Student: One glutamate catches my eye at this site. It sits in a loop at the edge of a mostly greasy patch, and a framework arginine of the starting nanobody already pairs with it. The target is a putative nucleotidyltransferase from Thermococcus nautili, possibly just one domain of it. Here are the two sequences I have.
Target sequence: MSPPKSTTLESTGNKAQALDEFIRRVEARFGDSVEEIILFGSRARGNHDEESDIDLLIVGDVDFDGLMEVVTNILLEYGELISPIVLKPEEFRKRRDSFIRTVLSEGKVLYSSISTP
Starting nanobody: EVQLVESGGGLVQPGGSLRLSCAASGRTFSIFVMGWYRQAPGKGRELVAGIVVATGLTGYADSVKGRFTISRDNAKNTLYLQMNSLRPEDTAVYYCAFIPKQQSKGFRSINKYWGQGTLVTVSS

This is the structural model for those sequences.
């Protein structure tokens, strides 16, 4: 697995550090329960402004209350709000609604724990 | 709809103190985080202090630690920022923000509600 790629972040310092640390803490806390973390929305498209949230999809069997604890800590330590959405892996693989199609078309994978078939 | 109104800004000398208040009006909602942000001229908005409603956990920007204290009223939906030992670098428009509690997993993004801002000027 790789650290976040700089191609999707608009700022170089605090936002990049917040996102990298969020991913690290989510991996550490949830381990095998997290399969992928995918950036989507304006920051994935590159048309965000400075006040845009960081929109992430967490694919995994992840306790949402525990995830929001990580979100809170990153917000308080870095001043950056990360807006996670959680889907179970079977949901992500089977759904083909407009949200999933948007993520599949524009999303940028920041973390993956699963082996490529 | 929720409206947030900040008050308490003004002109103060370096080393002085101010107390900011943020009152919410409109529909009641469950709040996840209350925070103070500031925006200096020509700069982006930055988080100054935040408090998690359920736990009371607080956090501060490094530049204000030990000088600023965030607190809230037990009656809920009222937020304060006590600012001590003010410096010229603290000059900014201060905004409160309320982050509503996200009620379910899945498709909802977290939205912030912002106030109109209150100007703090620290100058001799």

Tutor: That glutamate is the target's Glu51, and its partner is the binder's Arg45; I number each chain straight through from its first residue. The structures and the verdicts on binding we discuss are all computed; none comes from an experiment. In the starting model, the binder's Phe32 lies against the target's Met68 and Thr72, Leu47 against Leu75 and Gly79, Val52 against Thr72, and Leu57 against Leu76. From the long CDR3 loop, Ile99 and Lys112 both rest on Leu81, and Phe107 meets the target's Phe99.

Student: Start with K112R, near the end of CDR3. Could you give me your best estimate of whether it strengthens, weakens or preserves binding to the target?

Tutor: Strengthens, by this estimate, and plainly so; the swap is carried forward. Lys112 only rests on the target's Leu81. Arg112 keeps that contact and adds a salt bridge with the target's Asp53. The modelled pose also shifts, and the backbone of the binder's Arg45 gains a hydrogen bond to Glu51. Both side chains are positive, so charge alone doesn't separate them; arginine's larger, flatter charged group may simply suit a spot that offers both an acid and a leucine.

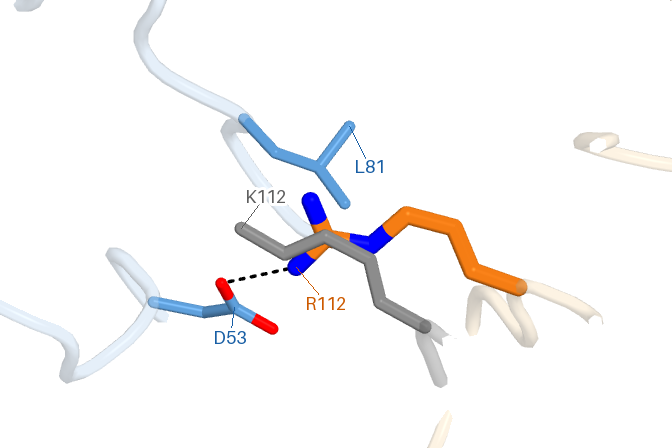
K112R in close-up, with the old side chain gray, the new one orange, and the target's Asp53 and Leu81 blue. These views use one predicted model apiece and draw its polar contacts as dashes; the text follows the consensus of the predictions, so the two can differ.

Student: Now V52A, in CDR2, made on that working design. How would it change the interaction with the target?

Tutor: It would strengthen it, the prediction says, again by a plain margin, so V52A joins K112R in the working design. Val52 leans on the target's Leu76, whereas Ala52 makes only slight contact with Thr72 and Leu76. The gains lie elsewhere: the binder's Val33 now packs against Leu75, and Gln103 against Phe64. A smaller side chain may let its neighbors settle closer, though that is an inference.

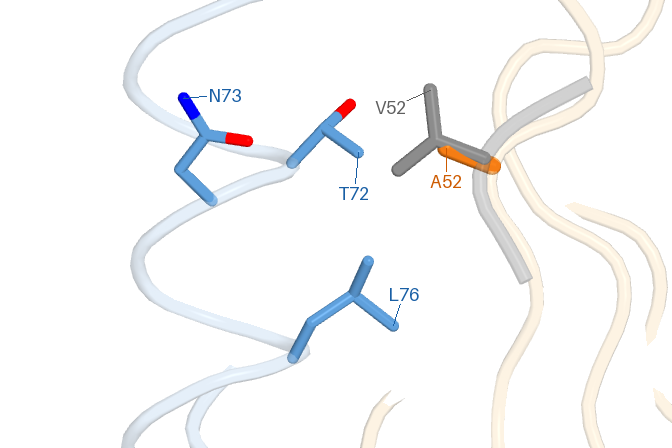
V52A in close-up, with the target's Thr72, Asn73 and Leu76.

Student: Next is Q103S, in CDR3. Tell me if it compromises binding.

Tutor: No, binding is predicted to stay intact, about level with the working design, which therefore stays as it was. Gln103 packs on the target's Phe64, while the shorter Ser103 just grazes it. The neighboring Ser104 takes up contact with Phe64, and the binder's Phe32 gains Thr72, but the binder's Phe107 loses the target's Phe99. Those gains and losses may roughly cancel.

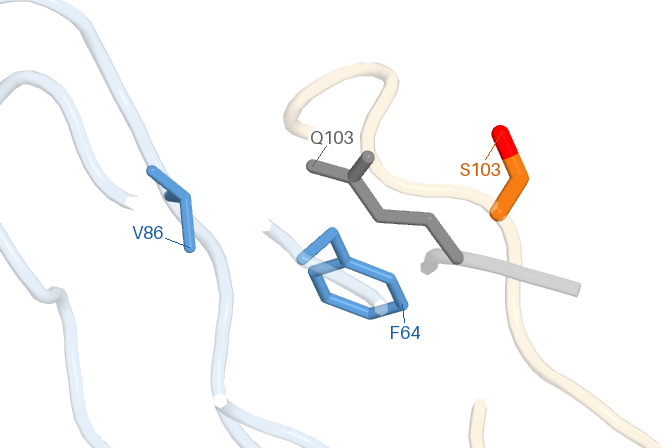
Q103S in close-up, with the target's Phe64 and Val86.

Student: One position back, Q102Y. Would you estimate that it strengthens, weakens or preserves binding?

Tutor: Preserves it, by this estimate; it ranks about the same and isn't carried forward. Neither Gln102 nor Tyr102 holds any steady contact with the target. An aromatic ring can add a lot to an interface, but only if it has something to touch, which probably explains the flat result.

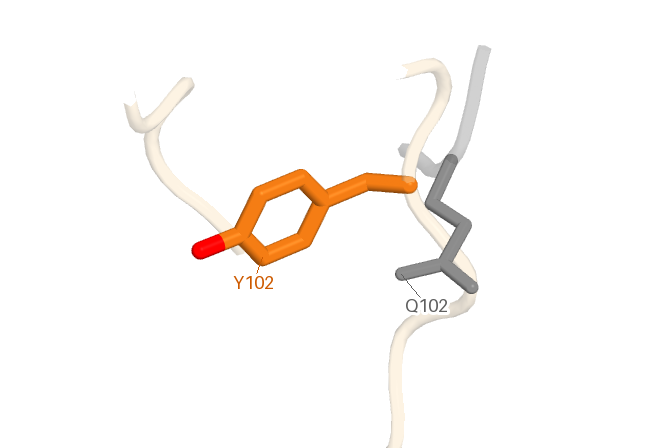
Q102Y in close-up; no target residue lies close enough to be drawn.

Student: And G59M, in CDR2? How would that change the interaction?

Tutor: It would weaken it, and by a large margin, according to the prediction. The swap is dropped. Gly59 lies beside the target's Leu76 with only a light touch. With Met59 the model can't place the binder with any confidence, so there are no new contacts to interpret. Methionine is greasy, as is Leu76, so polarity is an unlikely culprit; the likelier problem is a long side chain where there was none.

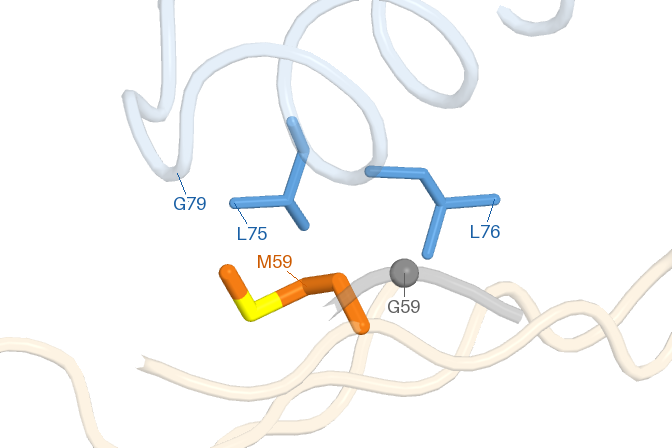
G59M in close-up, with the target's Leu75, Leu76 and Gly79.

Student: Back to position 112, now an arginine. Tell me if R112Y compromises binding.

Tutor: Yes, binding is predicted to be compromised, plainly though not drastically, so Arg112 stays. Tyr112 still packs on the target's Leu81, but it has no positive charge to keep the salt bridge with Asp53. Other contacts go too: the binder's Val33 leaves Leu75, Leu47 leaves Gly79, and Ile99 leaves Leu81. Losing the charge pair probably contributes, since the contact with Leu81 survives.

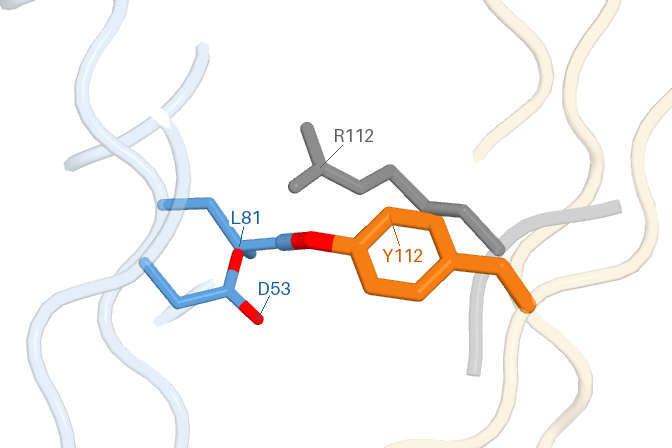
R112Y in close-up, with the target's Asp53 and Leu81.

Student: G50D is another CDR2 swap. What's your best estimate: stronger, weaker or unchanged?

Tutor: Weaker, by this estimate, and by a large margin, so the working design keeps its glycine. Gly50 sits lightly against the target's Leu76. Once it becomes Asp50, the model finds no placement it trusts. An acid brings both bulk and negative charge to a spot beside leucines, and either could be the trouble.

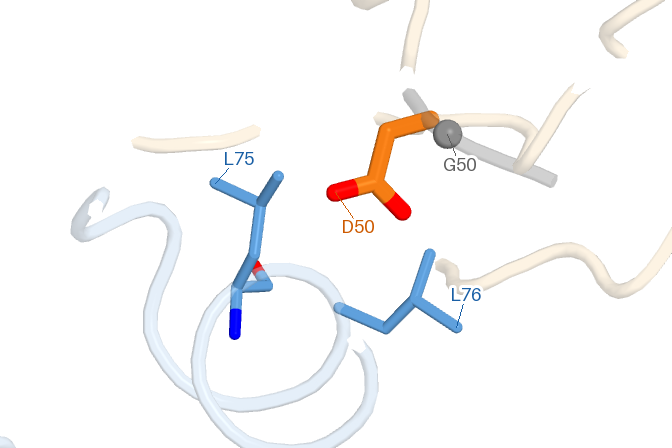
G50D in close-up, with the target's Leu75 and Leu76.

Student: What about the longer acid, G50E? How would it change the interaction with the target?

Tutor: It would weaken it, again by a large predicted margin, and it is set aside. As before, the light touch of Gly50 on the target's Leu76 gives way to a complex the model can't place reliably. The extra length of Glu50 doesn't rescue the acid. Both variants add size and charge together, so they can't tell us which matters more.

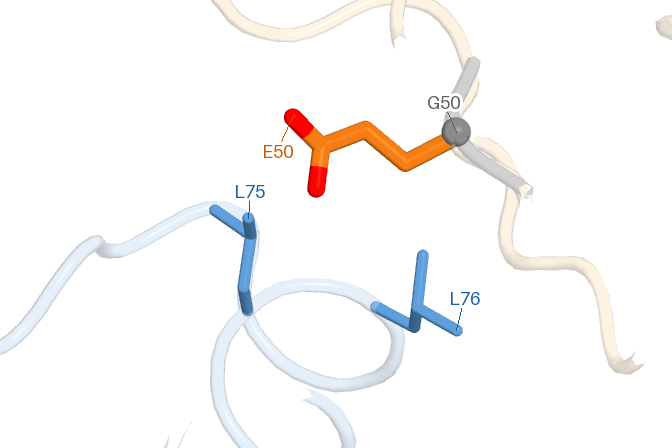
G50E in close-up, the variant laid onto the earlier design's pose, with the target's Leu75 and Leu76.

Student: Let's return to CDR3 with S104R. Tell me if it compromises binding.

Tutor: It doesn't; it is predicted to strengthen it, and by a large margin. The working design now carries K112R, V52A and S104R. Oddly, Arg104 itself holds no steady contact with the target, where Ser104 at least brushed Ile85. The changes are around it: the binder's Lys101 now packs on Phe64 and forms a salt bridge with the target's Asp65, and Phe32 reaches Val71. In exchange, Gln103 leaves Phe64, and Ser109 gives up a hydrogen bond to Asp55. So any benefit appears indirect, and the contacts don't show how the arginine brings it about.

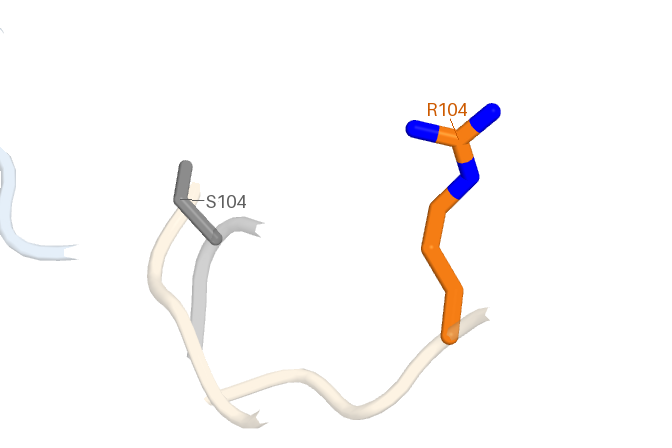
S104R in close-up, the old binder laid onto the new pose; no target residue lies close enough to be drawn.

Student: I99V looks like a tiny change at the start of CDR3. Does it strengthen, weaken or preserve binding, by your best estimate?

Tutor: It weakens it, by this estimate, and by a large margin, so Ile99 stays. In the working design, Ile99 packs on the target's Leu81; Val99, one carbon shorter, hardly reaches it. Phe32 also loses Val71, and Lys101 loses both its packing on Phe64 and its salt bridge with Asp65. Valine is just as greasy in character, so the missing size is the likelier cause.

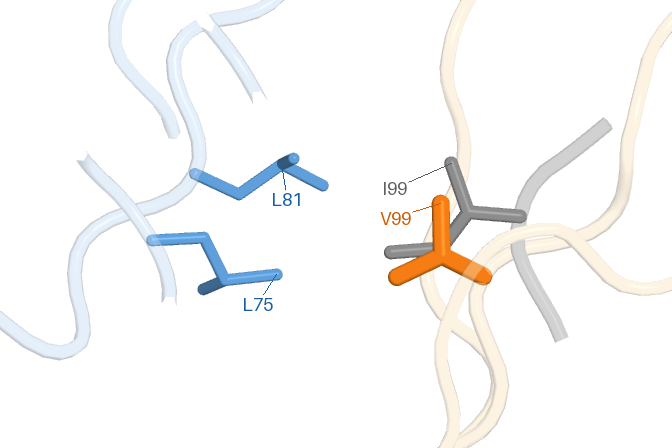
I99V in close-up, with the target's Leu75 and Leu81.

Student: In CDR2, how would L57E change the interaction with the target?

Tutor: It likely wouldn't change it; the prediction puts it about level, and the working design keeps Leu57. Leu57 packs on the target's Leu76, and so does Glu57. Presumably the carbon part of the glutamate side chain can cover that leucine, with the charge finding room elsewhere.

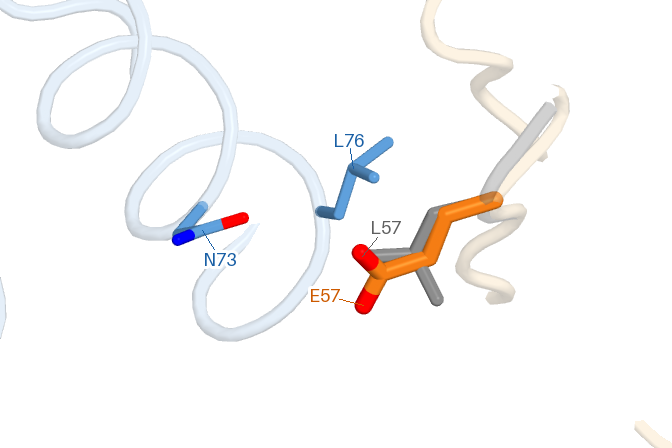
L57E in close-up, with the target's Asn73 and Leu76.

Student: S109G, then, late in CDR3. Tell me if binding is compromised.

Tutor: Yes, binding is predicted to be compromised, and severely; the serine stays. Ser109 packs on the target's Ile85, while Gly109 makes only faint contact with Ser83, Pro84 and Ile85. Gln103 regains Phe64, but Phe32 loses Val71, and Lys101 loses its packing on both Phe64 and Met68. Glycine has no side chain to fill the space and makes a loop more flexible, so either effect could be at work.

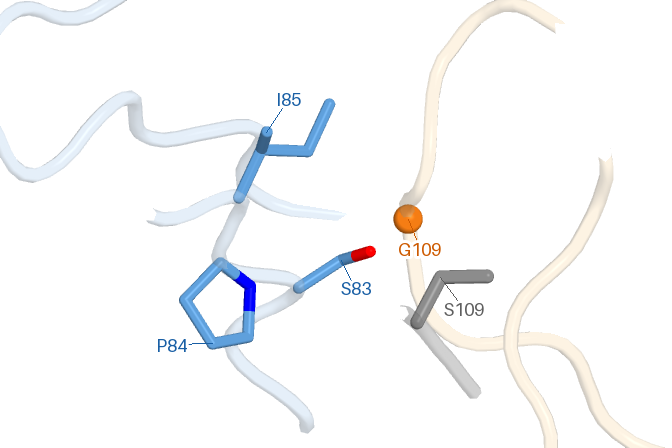
S109G in close-up, the old binder laid onto the new pose, with the target's Ser83, Pro84 and Ile85.

Student: And K101Y, in the same loop? I'd like your estimate of whether it strengthens, weakens or preserves binding.

Tutor: Weakens, by this estimate, to a plain degree, so Lys101 remains. Lys101 packs on the target's Phe64 and Met68 and forms a salt bridge with Asp65. Tyr101 keeps both packing contacts but has only a hydrogen bond for Asp65. The pose shifts as well: Phe32 gains Thr72, while Phe107 loses Leu87, Arg108 loses a backbone-to-backbone hydrogen bond with Val86, and Ser109 loses Ile85. Giving up a positive charge beside an acid probably costs something, though the shift may cost as much.

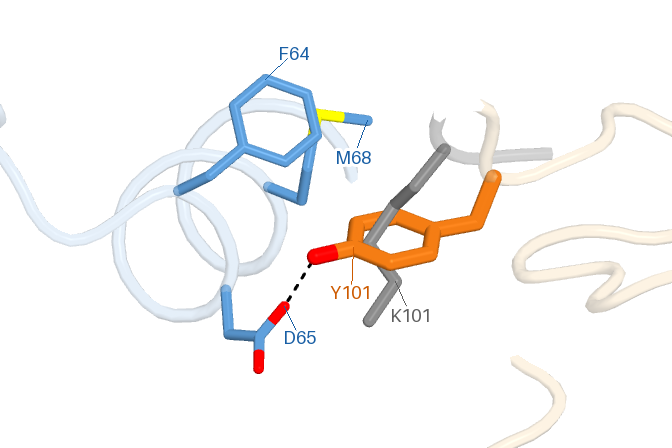
K101Y in close-up, with the target's Phe64, Asp65 and Met68.

Student: How would F107L, also in CDR3, change the interaction?

Tutor: It likely wouldn't change it. The variant is predicted to rank about the same, and the working design is left alone. Phe107 packs on the target's Ile85, Leu87 and Arg95; Leu107 keeps all three and adds the target's Phe99. The spot seems to want a sizeable greasy side chain, with no clear need for an aromatic ring.

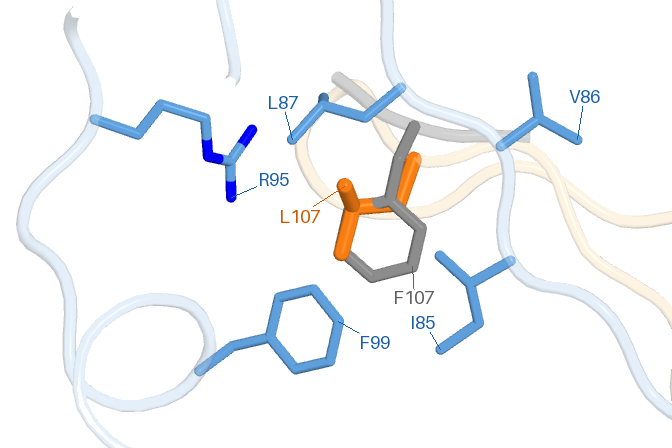
F107L in close-up, with the target's Ile85, Val86, Leu87, Arg95 and Phe99.

Student: Position 57 again, this time L57G. Tell me if it compromises binding.

Tutor: No, binding is predicted to be intact, about level with the working design, though the swap isn't adopted. Leu57 packs on the target's Leu76, and Gly57 barely reaches it. Since leucine, glutamate and glycine all rank alike here, this contact probably adds little.

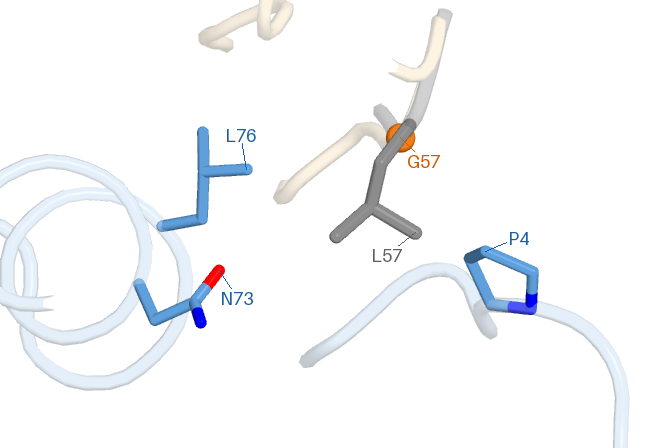
L57G in close-up, with the target's Pro4, Asn73 and Leu76.

Student: Last, G59S. Would that small side chain strengthen, weaken or preserve binding?

Tutor: Weaken it, by this estimate, and by a large margin; Gly59 stays. On paper the contacts look better: Gly59 only brushes the target's Leu76, while Ser59 packs on it and its side chain hydrogen-bonds to that leucine's backbone. The one listed loss is the hydrogen bond from Arg45's backbone to Glu51, which hardly seems enough to explain so large a drop. Perhaps even a small side chain is too much here, but the contacts don't prove it.

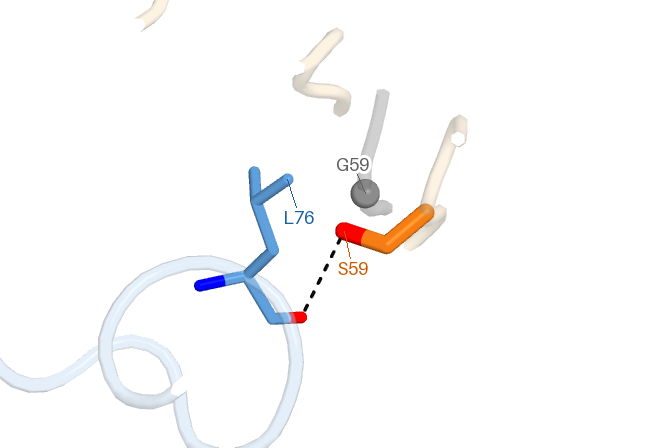
G59S in close-up, with the target's Leu76.

Student: So which design finishes on top?

Tutor: The one carrying K112R + V52A + S104R, which is predicted to bind far better than the starting nanobody, with a confidently modelled interface.
Final nanobody: EVQLVESGGGLVQPGGSLRLSCAASGRTFSIFVMGWYRQAPGKGRELVAGIAVATGLTGYADSVKGRFTISRDNAKNTLYLQMNSLRPEDTAVYYCAFIPKQQRKGFRSINRYWGQGTLVTVSS

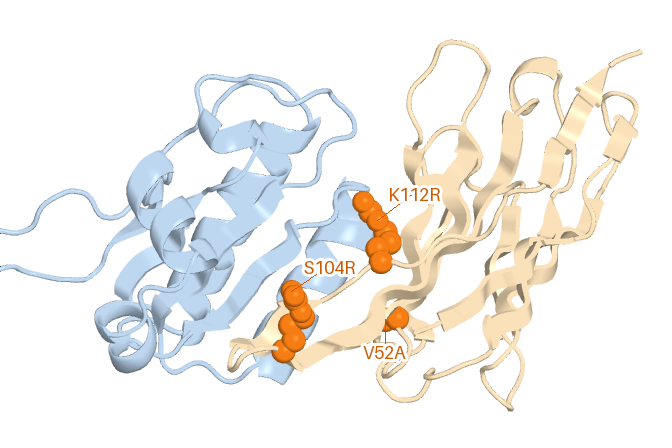
The whole final complex, with the target pale blue, the binder pale orange, and the side chains that differ from the start shown as orange spheres.

Student: What does this target want from a binder, then?

Tutor: The predictions favor a greasy core with positive charges placed where the target offers acids. At 112, arginine is favored over lysine and tyrosine, since it can pair with Asp53 while covering Leu81. At 101, lysine is favored over tyrosine, beside Phe64, Met68 and Asp65. At 99, keep the full size of isoleucine against Leu81; even valine is predicted to cost a lot. At 107, phenylalanine and leucine serve about equally well over Ile85, Leu87 and Arg95. Keep Ser109 rather than glycine against Ile85.

In CDR2, the predictions favor restraint. Alanine is preferred to valine at 52, and glycine should stay at 50 and 59: both acids tried at 50 fare badly, as do methionine and serine at 59. Positions 57, 102 and 103 tolerate the swaps tried, so they are the freer places to change. Arginine at 104 is strongly favored over serine, but without a direct contact to explain it, treat that as an observation about this design rather than a general rule. At the edge, the framework's Gln39 and the backbone of Arg45 both hydrogen-bond to Glu51 in the final model, but neither residue was varied, so their importance remains untested.